Client: My target is an anti-sigma factor antagonist from Shewanella, possibly just one domain of it.

Target sequence: MKMTQNKFSNPQTATTSLVIMPKAMMLANTATLRGAVLKLMNKGINRLVVDLHQVEFIDSSGLSVLISALKRAQQSQGEVVLLNPSNNVRALIELTQLHQIFPIYEDKEAAVEYVNEQARLAFAAEDAQLAH

Starting nanobody: QVQLVESGGGLVQAEGSLRLSCLVSGDYFRGAHMGWYRQAPGKQREFVARIYIFAGEEYADSVRGRFTISKDNSKKTLYLQMGSLQPEDTAVYYCRLPGSGPYWGQGTQVTVSS

Structure prediction before any mutation:
Amino acid sequence: MKMTQNKFSNPQTATTSLVIMPKAMMLANTATLRGAVLKLMNKGINRLVVDLHQVEFIDSSGLSVLISALKRAQQSQGEVVLLNPSNNVRALIELTQLHQIFPIYEDKEAAVEYVNEQARLAFAAEDAQLAH
Amino acid sequence: QVQLVESGGGLVQAEGSLRLSCLVSGDYFRGAHMGWYRQAPGKQREFVARIYIFAGEEYADSVRGRFTISKDNSKKTLYLQMGSLQPEDTAVYYCRLPGSGPYWGQGTQVTVSS
């Protein structure tokens, strides 16, 4: 799993991250993946782009990592979006109805711009509160 | 790709009420959260209200207690019930879902006269 914040160079987007998932998200490694994602989010990240382009194998335990990330994100008024699942991974997401709560992007720039805009909107609202 | 149609705006006197609707077209109802935003002339777009699948509802301080966000999953429609409207609520109102992209639609104009 690879993480980056280097696309988020200002305070208005500092709470966003791109996370690249490994080739497998299966029972054997999902506890490790979940721990890594939650640790990242406990450091102040509440908006994730989860890049699935390398994921070839995913089971229900792997899908549960995505749910855990979303629940944690919403506790901090954040969100999770998915990027570039393979056809097989997308089919499982749709079979389980998770496409109805996770938007799926096929364009990395669109996904990143979406979460950055949401972060800017959230930062602007908080900045207005502090000015009073 | 998500298609959203905002409606329900109009001209209303101060202290009046309006209900805005956001119809999500087709089978697209993609929302861990759904939200309303607004933009007054010459100002930046600002957050108004959001409803979460796991964390309830969130409101901007300026509208808390006056506005109520809700949704009807069977009609694929998001609502904003606006009460005790004031002239400073005058703006174009937009709805958003995760995955609607970086572009904003036409919105619906709300004008509150004193």

How does the nanobody sit on it?

Consultant: The structures here are computed, so every effect on binding is a prediction, not a measurement. Numbering is sequential along each chain and follows no antibody scheme.

The binder's CDR1 and CDR2 loops place Ala32, Ile53 and Phe54 against a helical patch that includes target Leu70, Gln74 and Ile101. Binder His33 hydrogen-bonds to Glu79 on a target strand. In CDR3, Pro98 rests on target Pro103, while framework residues Tyr37 and Trp104 meet target Leu121. Each candidate alters the template, meaning the best binder so far.

Client: Does tyrosine 52 to phenylalanine represent an improvement in binding?

Consultant: No, a predicted regression. Binder Tyr52 lies against target Gln74 and Gln77 and hydrogen-bonds to the Gln77 backbone. Phenylalanine lacks the hydroxyl, which may matter, but this candidate has no reliable pose to check.

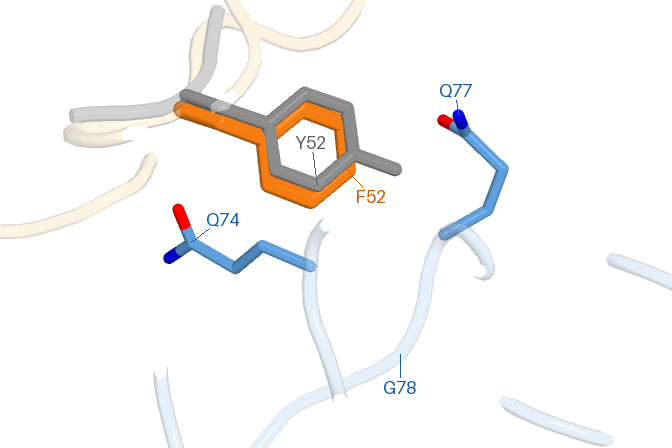
Tyrosine 52 to phenylalanine, with the old side chain gray, the new one orange, and target Gln74, Gln77 and Gly78 blue. In every panel, a dashed line is a polar contact in that particular model; the discussion ignores those that don't recur across predictions.

Client: Would tyrosine 28 to serine make the binder better?

Consultant: Probably, yes, and Ser28 joins the template. Neither residue at this CDR1 position keeps in contact with the target, and elsewhere binder Pro98 loses its contact with target Tyr114. The contacts don't explain the gain.

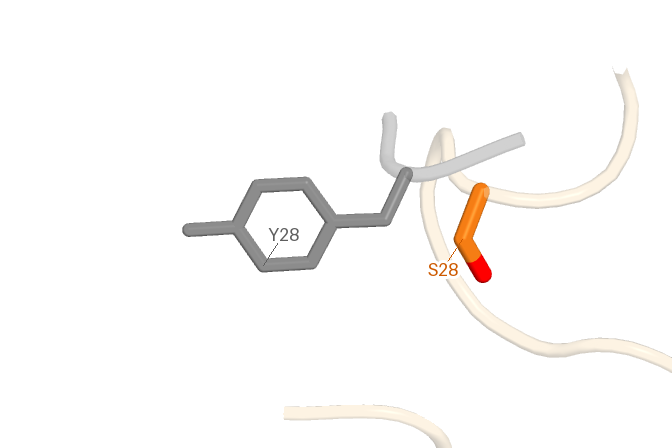
Tyrosine 28 to serine, with no target residue near enough to draw.

Client: Does glycine 31 to alanine do anything to binding at all?

Consultant: Yes, it greatly strengthens predicted binding, so Ala31 is carried forward. Gly31 in CDR1 makes a backbone-to-backbone hydrogen bond with target Gln100, whereas alanine only grazes target Gln100 and Ile101. Since contact doesn't improve, the benefit may come from alanine's less flexible backbone steadying the loop.

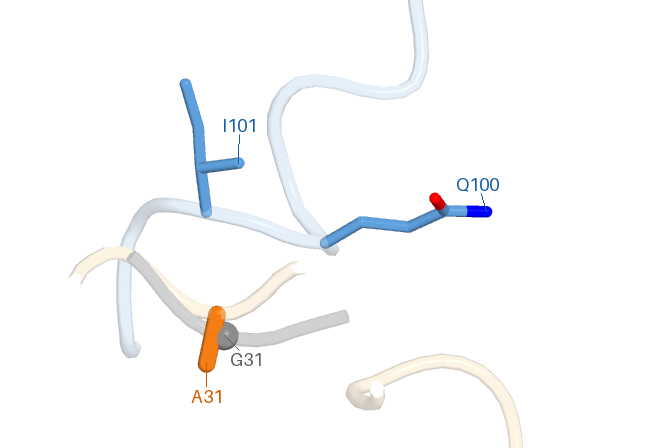
Glycine 31 to alanine, beside target Gln100 and Ile101.

Client: Should phenylalanine 54 to leucine go into the affinity-maturation round?

Consultant: No; it is predicted to undermine binding severely. Phe54 in CDR2 covers target Leu70, Lys71 and Gln74, and its backbone hydrogen-bonds to Gln74. The leucine candidate cannot be placed with confidence, so I can only infer that this helix prefers a broad, flat ring.

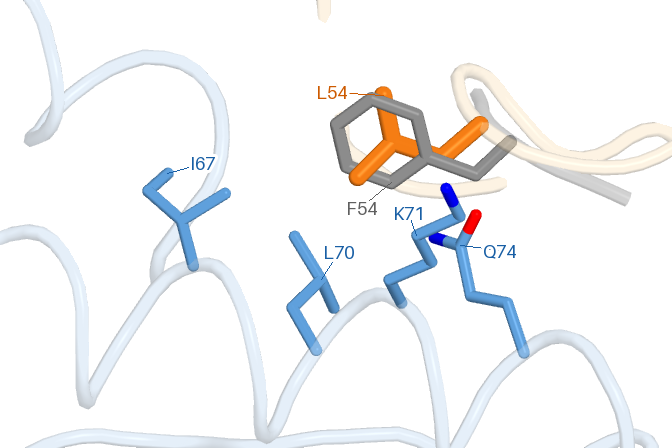
Phenylalanine 54 to leucine, with target Ile67, Leu70, Lys71 and Gln74.

Client: What happens to affinity when histidine 33 to threonine is introduced?

Consultant: Predicted affinity falls sharply. Binder His33 both touches and hydrogen-bonds to target Glu79, while threonine bonds to target Gln74 instead, perhaps being too short to reach the glutamate. Binder Ile53 gains a backbone hydrogen bond to Gln74, and binder Arg96 a salt bridge with target Glu117, but these don't compensate.

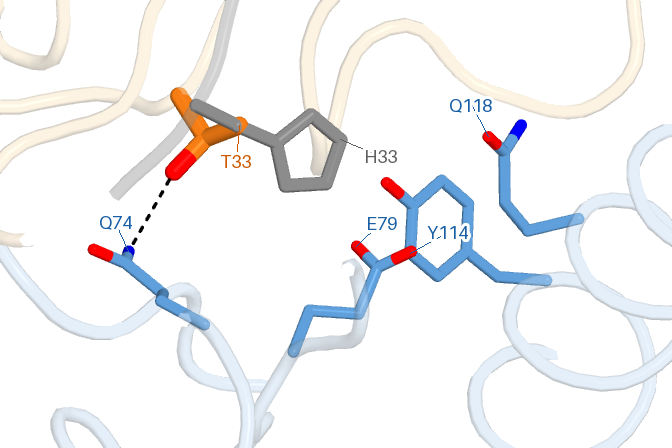
Histidine 33 to threonine, with target Gln74, Glu79, Tyr114 and Gln118.

Client: Does alanine 32 to threonine weaken or strengthen the grip?

Consultant: It weakens the modelled grip greatly. Binder Ala32 nestles against target Leu70 and Ile101, with a backbone hydrogen bond to target Gln74. A branched, polar side chain may not fit this greasy spot, though no dependable pose emerges to confirm that.

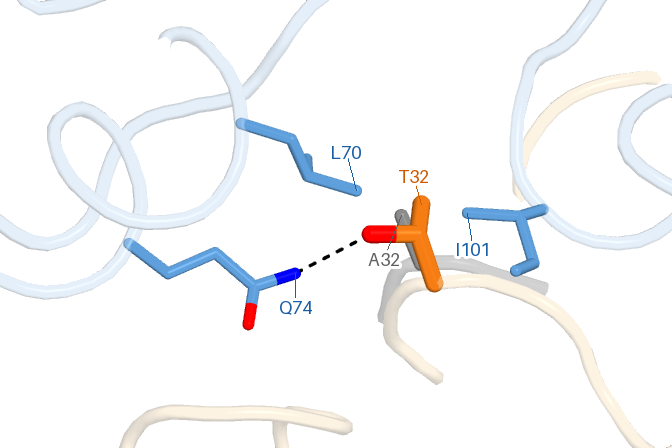
Alanine 32 to threonine, with target Leu70, Gln74 and Ile101.

Client: Is glutamate 58 to valine an improvement?

Consultant: No, a computed regression. Both side chains at this CDR2 position lean on target Gln77, and the candidate adds a salt bridge from binder Arg96 to target Glu117. The contacts leave the decline unexplained.

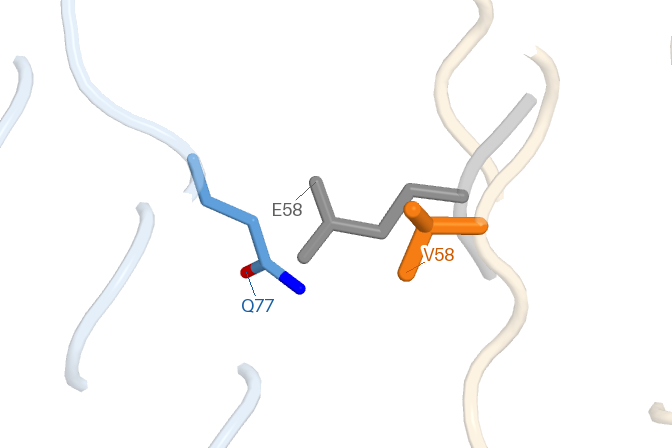
Glutamate 58 to valine, beside target Gln77.

Client: Would alanine 31 to tryptophan make the binder better?

Consultant: Probably not; it looks far worse. Where alanine only brushes the target, tryptophan restores the backbone hydrogen bond to target Gln100, and binder Arg30 reaches target Pro103. However, binder Tyr37 loses its hydrogen bond to target Gln118 and its contact with target Leu121. Accommodating the bulky ring may disturb the framework's seating.

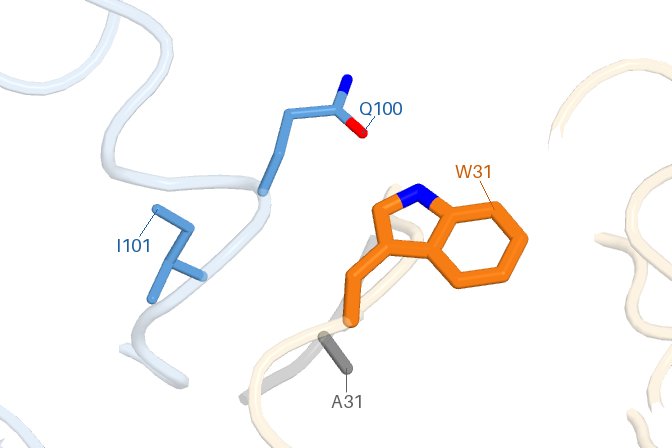
Alanine 31 to tryptophan, with target Gln100 and Ile101.

Client: Does isoleucine 53 to valine affect binding at all?

Consultant: Yes, it weakens predicted binding a great deal. Ile53 in CDR2 presses against target Ile101. Valine, one carbon smaller, loses that contact and merely skims target Gln74, suggesting that the extra hydrophobic reach matters.

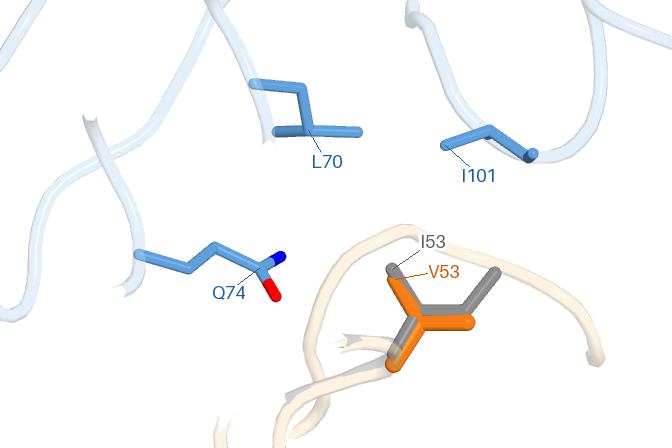
Isoleucine 53 to valine, with target Leu70, Gln74 and Ile101.

Client: Should arginine 30 to alanine go into affinity maturation?

Consultant: No; it is expected to undermine binding badly. In the template, Arg30 of CDR1 lies along target Gln100, which alanine hardly reaches. The long side chain probably supplies useful contact surface.

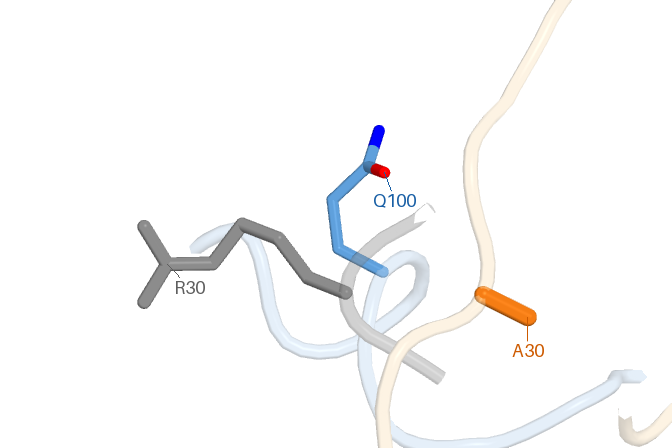
Arginine 30 to alanine near target Gln100, with the old binder overlaid on the new pose.

Client: What happens to affinity with alanine 31 to leucine?

Consultant: Computed affinity falls steeply. Like alanine, leucine makes only glancing contact with target Gln100 and Ile101. Its neighbors suffer, though: binder Ala32 loses its contact with target Leu70 and its backbone bond to target Gln74, and binder His33 loses its hydrogen bond to target Glu79. Binder Ile53 gains a backbone bond to Gln74, but the added bulk seems to unseat CDR1.

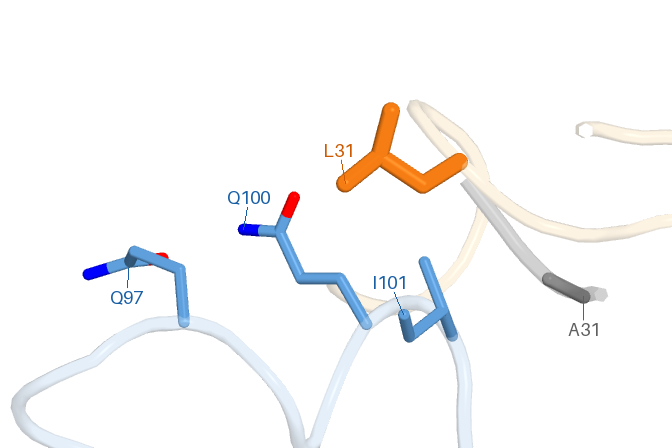
Alanine 31 to leucine near target Gln97, Gln100 and Ile101, with the old binder overlaid on the new pose.

Client: Does phenylalanine 54 to isoleucine weaken or strengthen the grip?

Consultant: It is predicted to weaken it greatly. The ring covering target Leu70, Lys71 and Gln74 is gone, and no trustworthy pose results. Together with the leucine candidate at this position, this suggests that hydrophobicity alone is not enough.

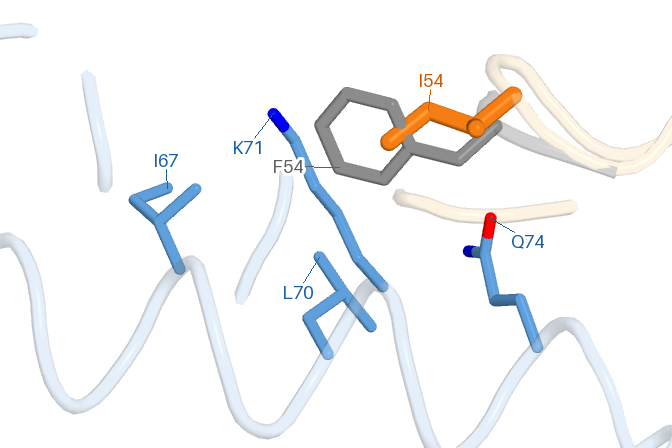
Phenylalanine 54 to isoleucine near target Ile67, Leu70, Lys71 and Gln74, with the candidate overlaid on the template's pose.

Client: Does glycine 99 to leucine improve binding?

Consultant: No, the prediction is a regression. Gly99 in CDR3 lightly touches target Pro103, Tyr105 and Tyr114. Leucine settles onto Pro103, but binder Trp104 parts from target Leu121, so the local gain may cost a more useful framework contact.

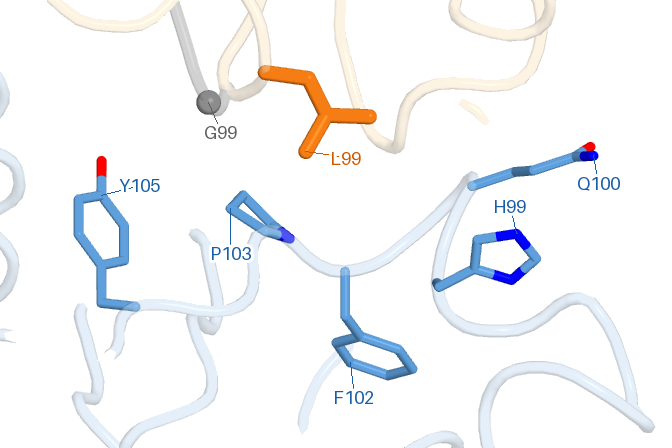
Glycine 99 to leucine, with target His99, Gln100, Phe102, Pro103 and Tyr105.

Client: Would tyrosine 52 to phenylalanine help on the present template, with Ser28 and Ala31?

Consultant: Probably not; it looks worse here too. This time the ring can be placed, still against target Gln74 and Gln77, but the hydrogen bond to the Gln77 backbone is missing. That points to a contribution from the hydroxyl.

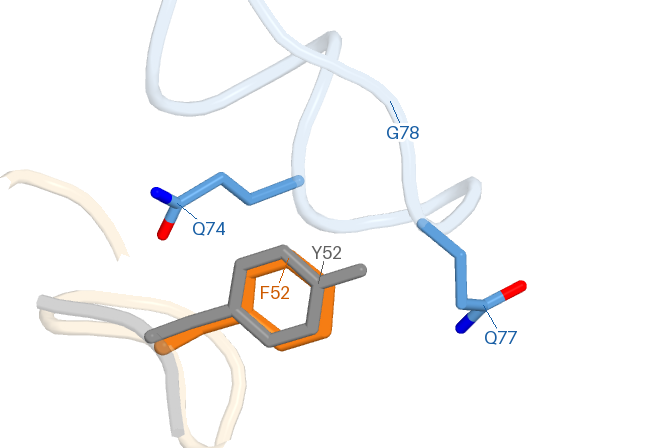
Tyrosine 52 to phenylalanine, with target Gln74, Gln77 and Gly78.

Client: Does arginine 30 to asparagine do anything to binding?

Consultant: Yes, it severely weakens modelled binding. Arginine's contact with target Gln100 gives way to a faint touch on target Gln100 and Ile101, and the binder shifts position. Apparently a shorter side chain is a poor substitute even when polar.

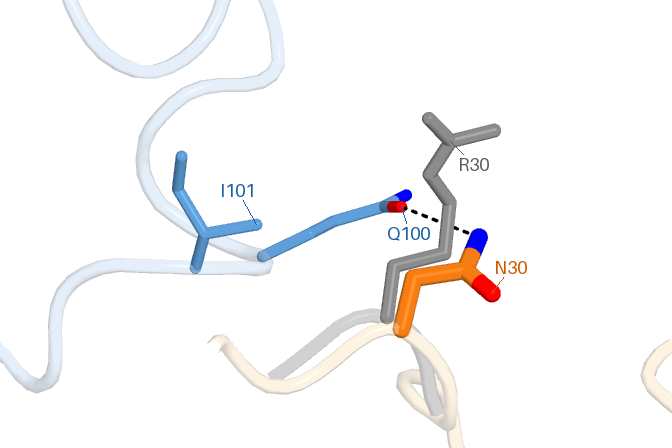
Arginine 30 to asparagine, with target Gln100 and Ile101.

Client: Should histidine 33 to tryptophan go into the affinity-maturation round?

Consultant: Yes; it is predicted to boost binding, and Trp33 enters the template. Like histidine, it rests against target Glu79 and hydrogen-bonds to it, and binder Arg50 now forms a salt bridge with that glutamate. The larger ring keeps an NH donor and may help position Glu79 for both partners.

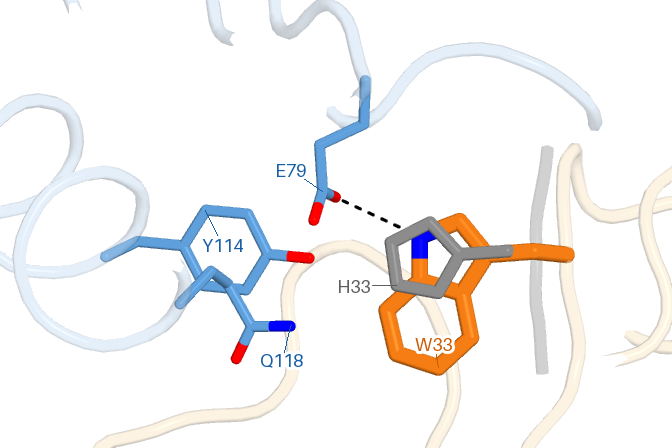
Histidine 33 to tryptophan, with target Glu79, Tyr114 and Gln118.

Client: Which design comes out best overall?

Consultant: The one combining tyrosine 28 to serine, glycine 31 to alanine and histidine 33 to tryptophan. It is predicted to be far better than the start, with a confidently modelled interface.

Final sequence: QVQLVESGGGLVQAEGSLRLSCLVSGDSFRAAWMGWYRQAPGKQREFVARIYIFAGEEYADSVRGRFTISKDNSKKTLYLQMGSLQPEDTAVYYCRLPGSGPYWGQGTQVTVSS

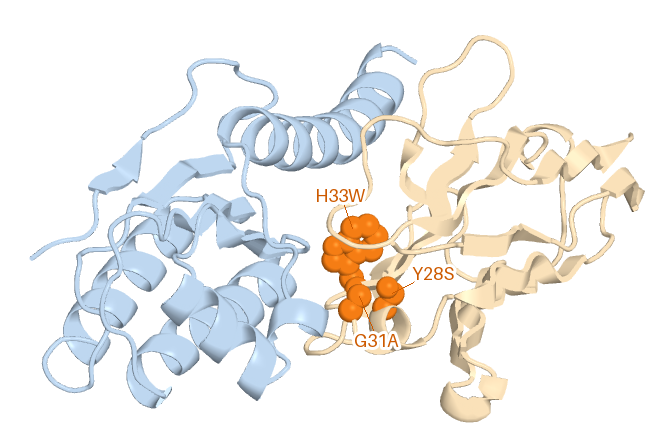
The whole final complex, with the target pale blue, the binder pale orange and the changed side chains as orange spheres.

Client: What does this target want from a binder?

Consultant: The predictions favor a close fit on the patch around target Leu70, Gln74 and Ile101, supplied by the binder's small Ala32, hydrophobic Ile53 and aromatic Phe54. Facing target Glu79, they favor a hydrogen-bonding ring at binder position 33, preferably tryptophan, with Arg50 alongside. They also favor the binder's long Arg30 against target Gln100, and its Tyr52 and Glu58 beside target Gln77, although Tyr52's hydrogen bond is not evident in the final model. Alanine at binder position 31 and serine at 28 are preferred despite making little or no contact.

They argue against shortening binder residues 30 or 53, removing the ring at 33 or 54, or putting threonine at 32. They also disfavor bulky side chains at 31 or 99, where new contacts come at the expense of those made by CDR1 or by framework Tyr37 and Trp104.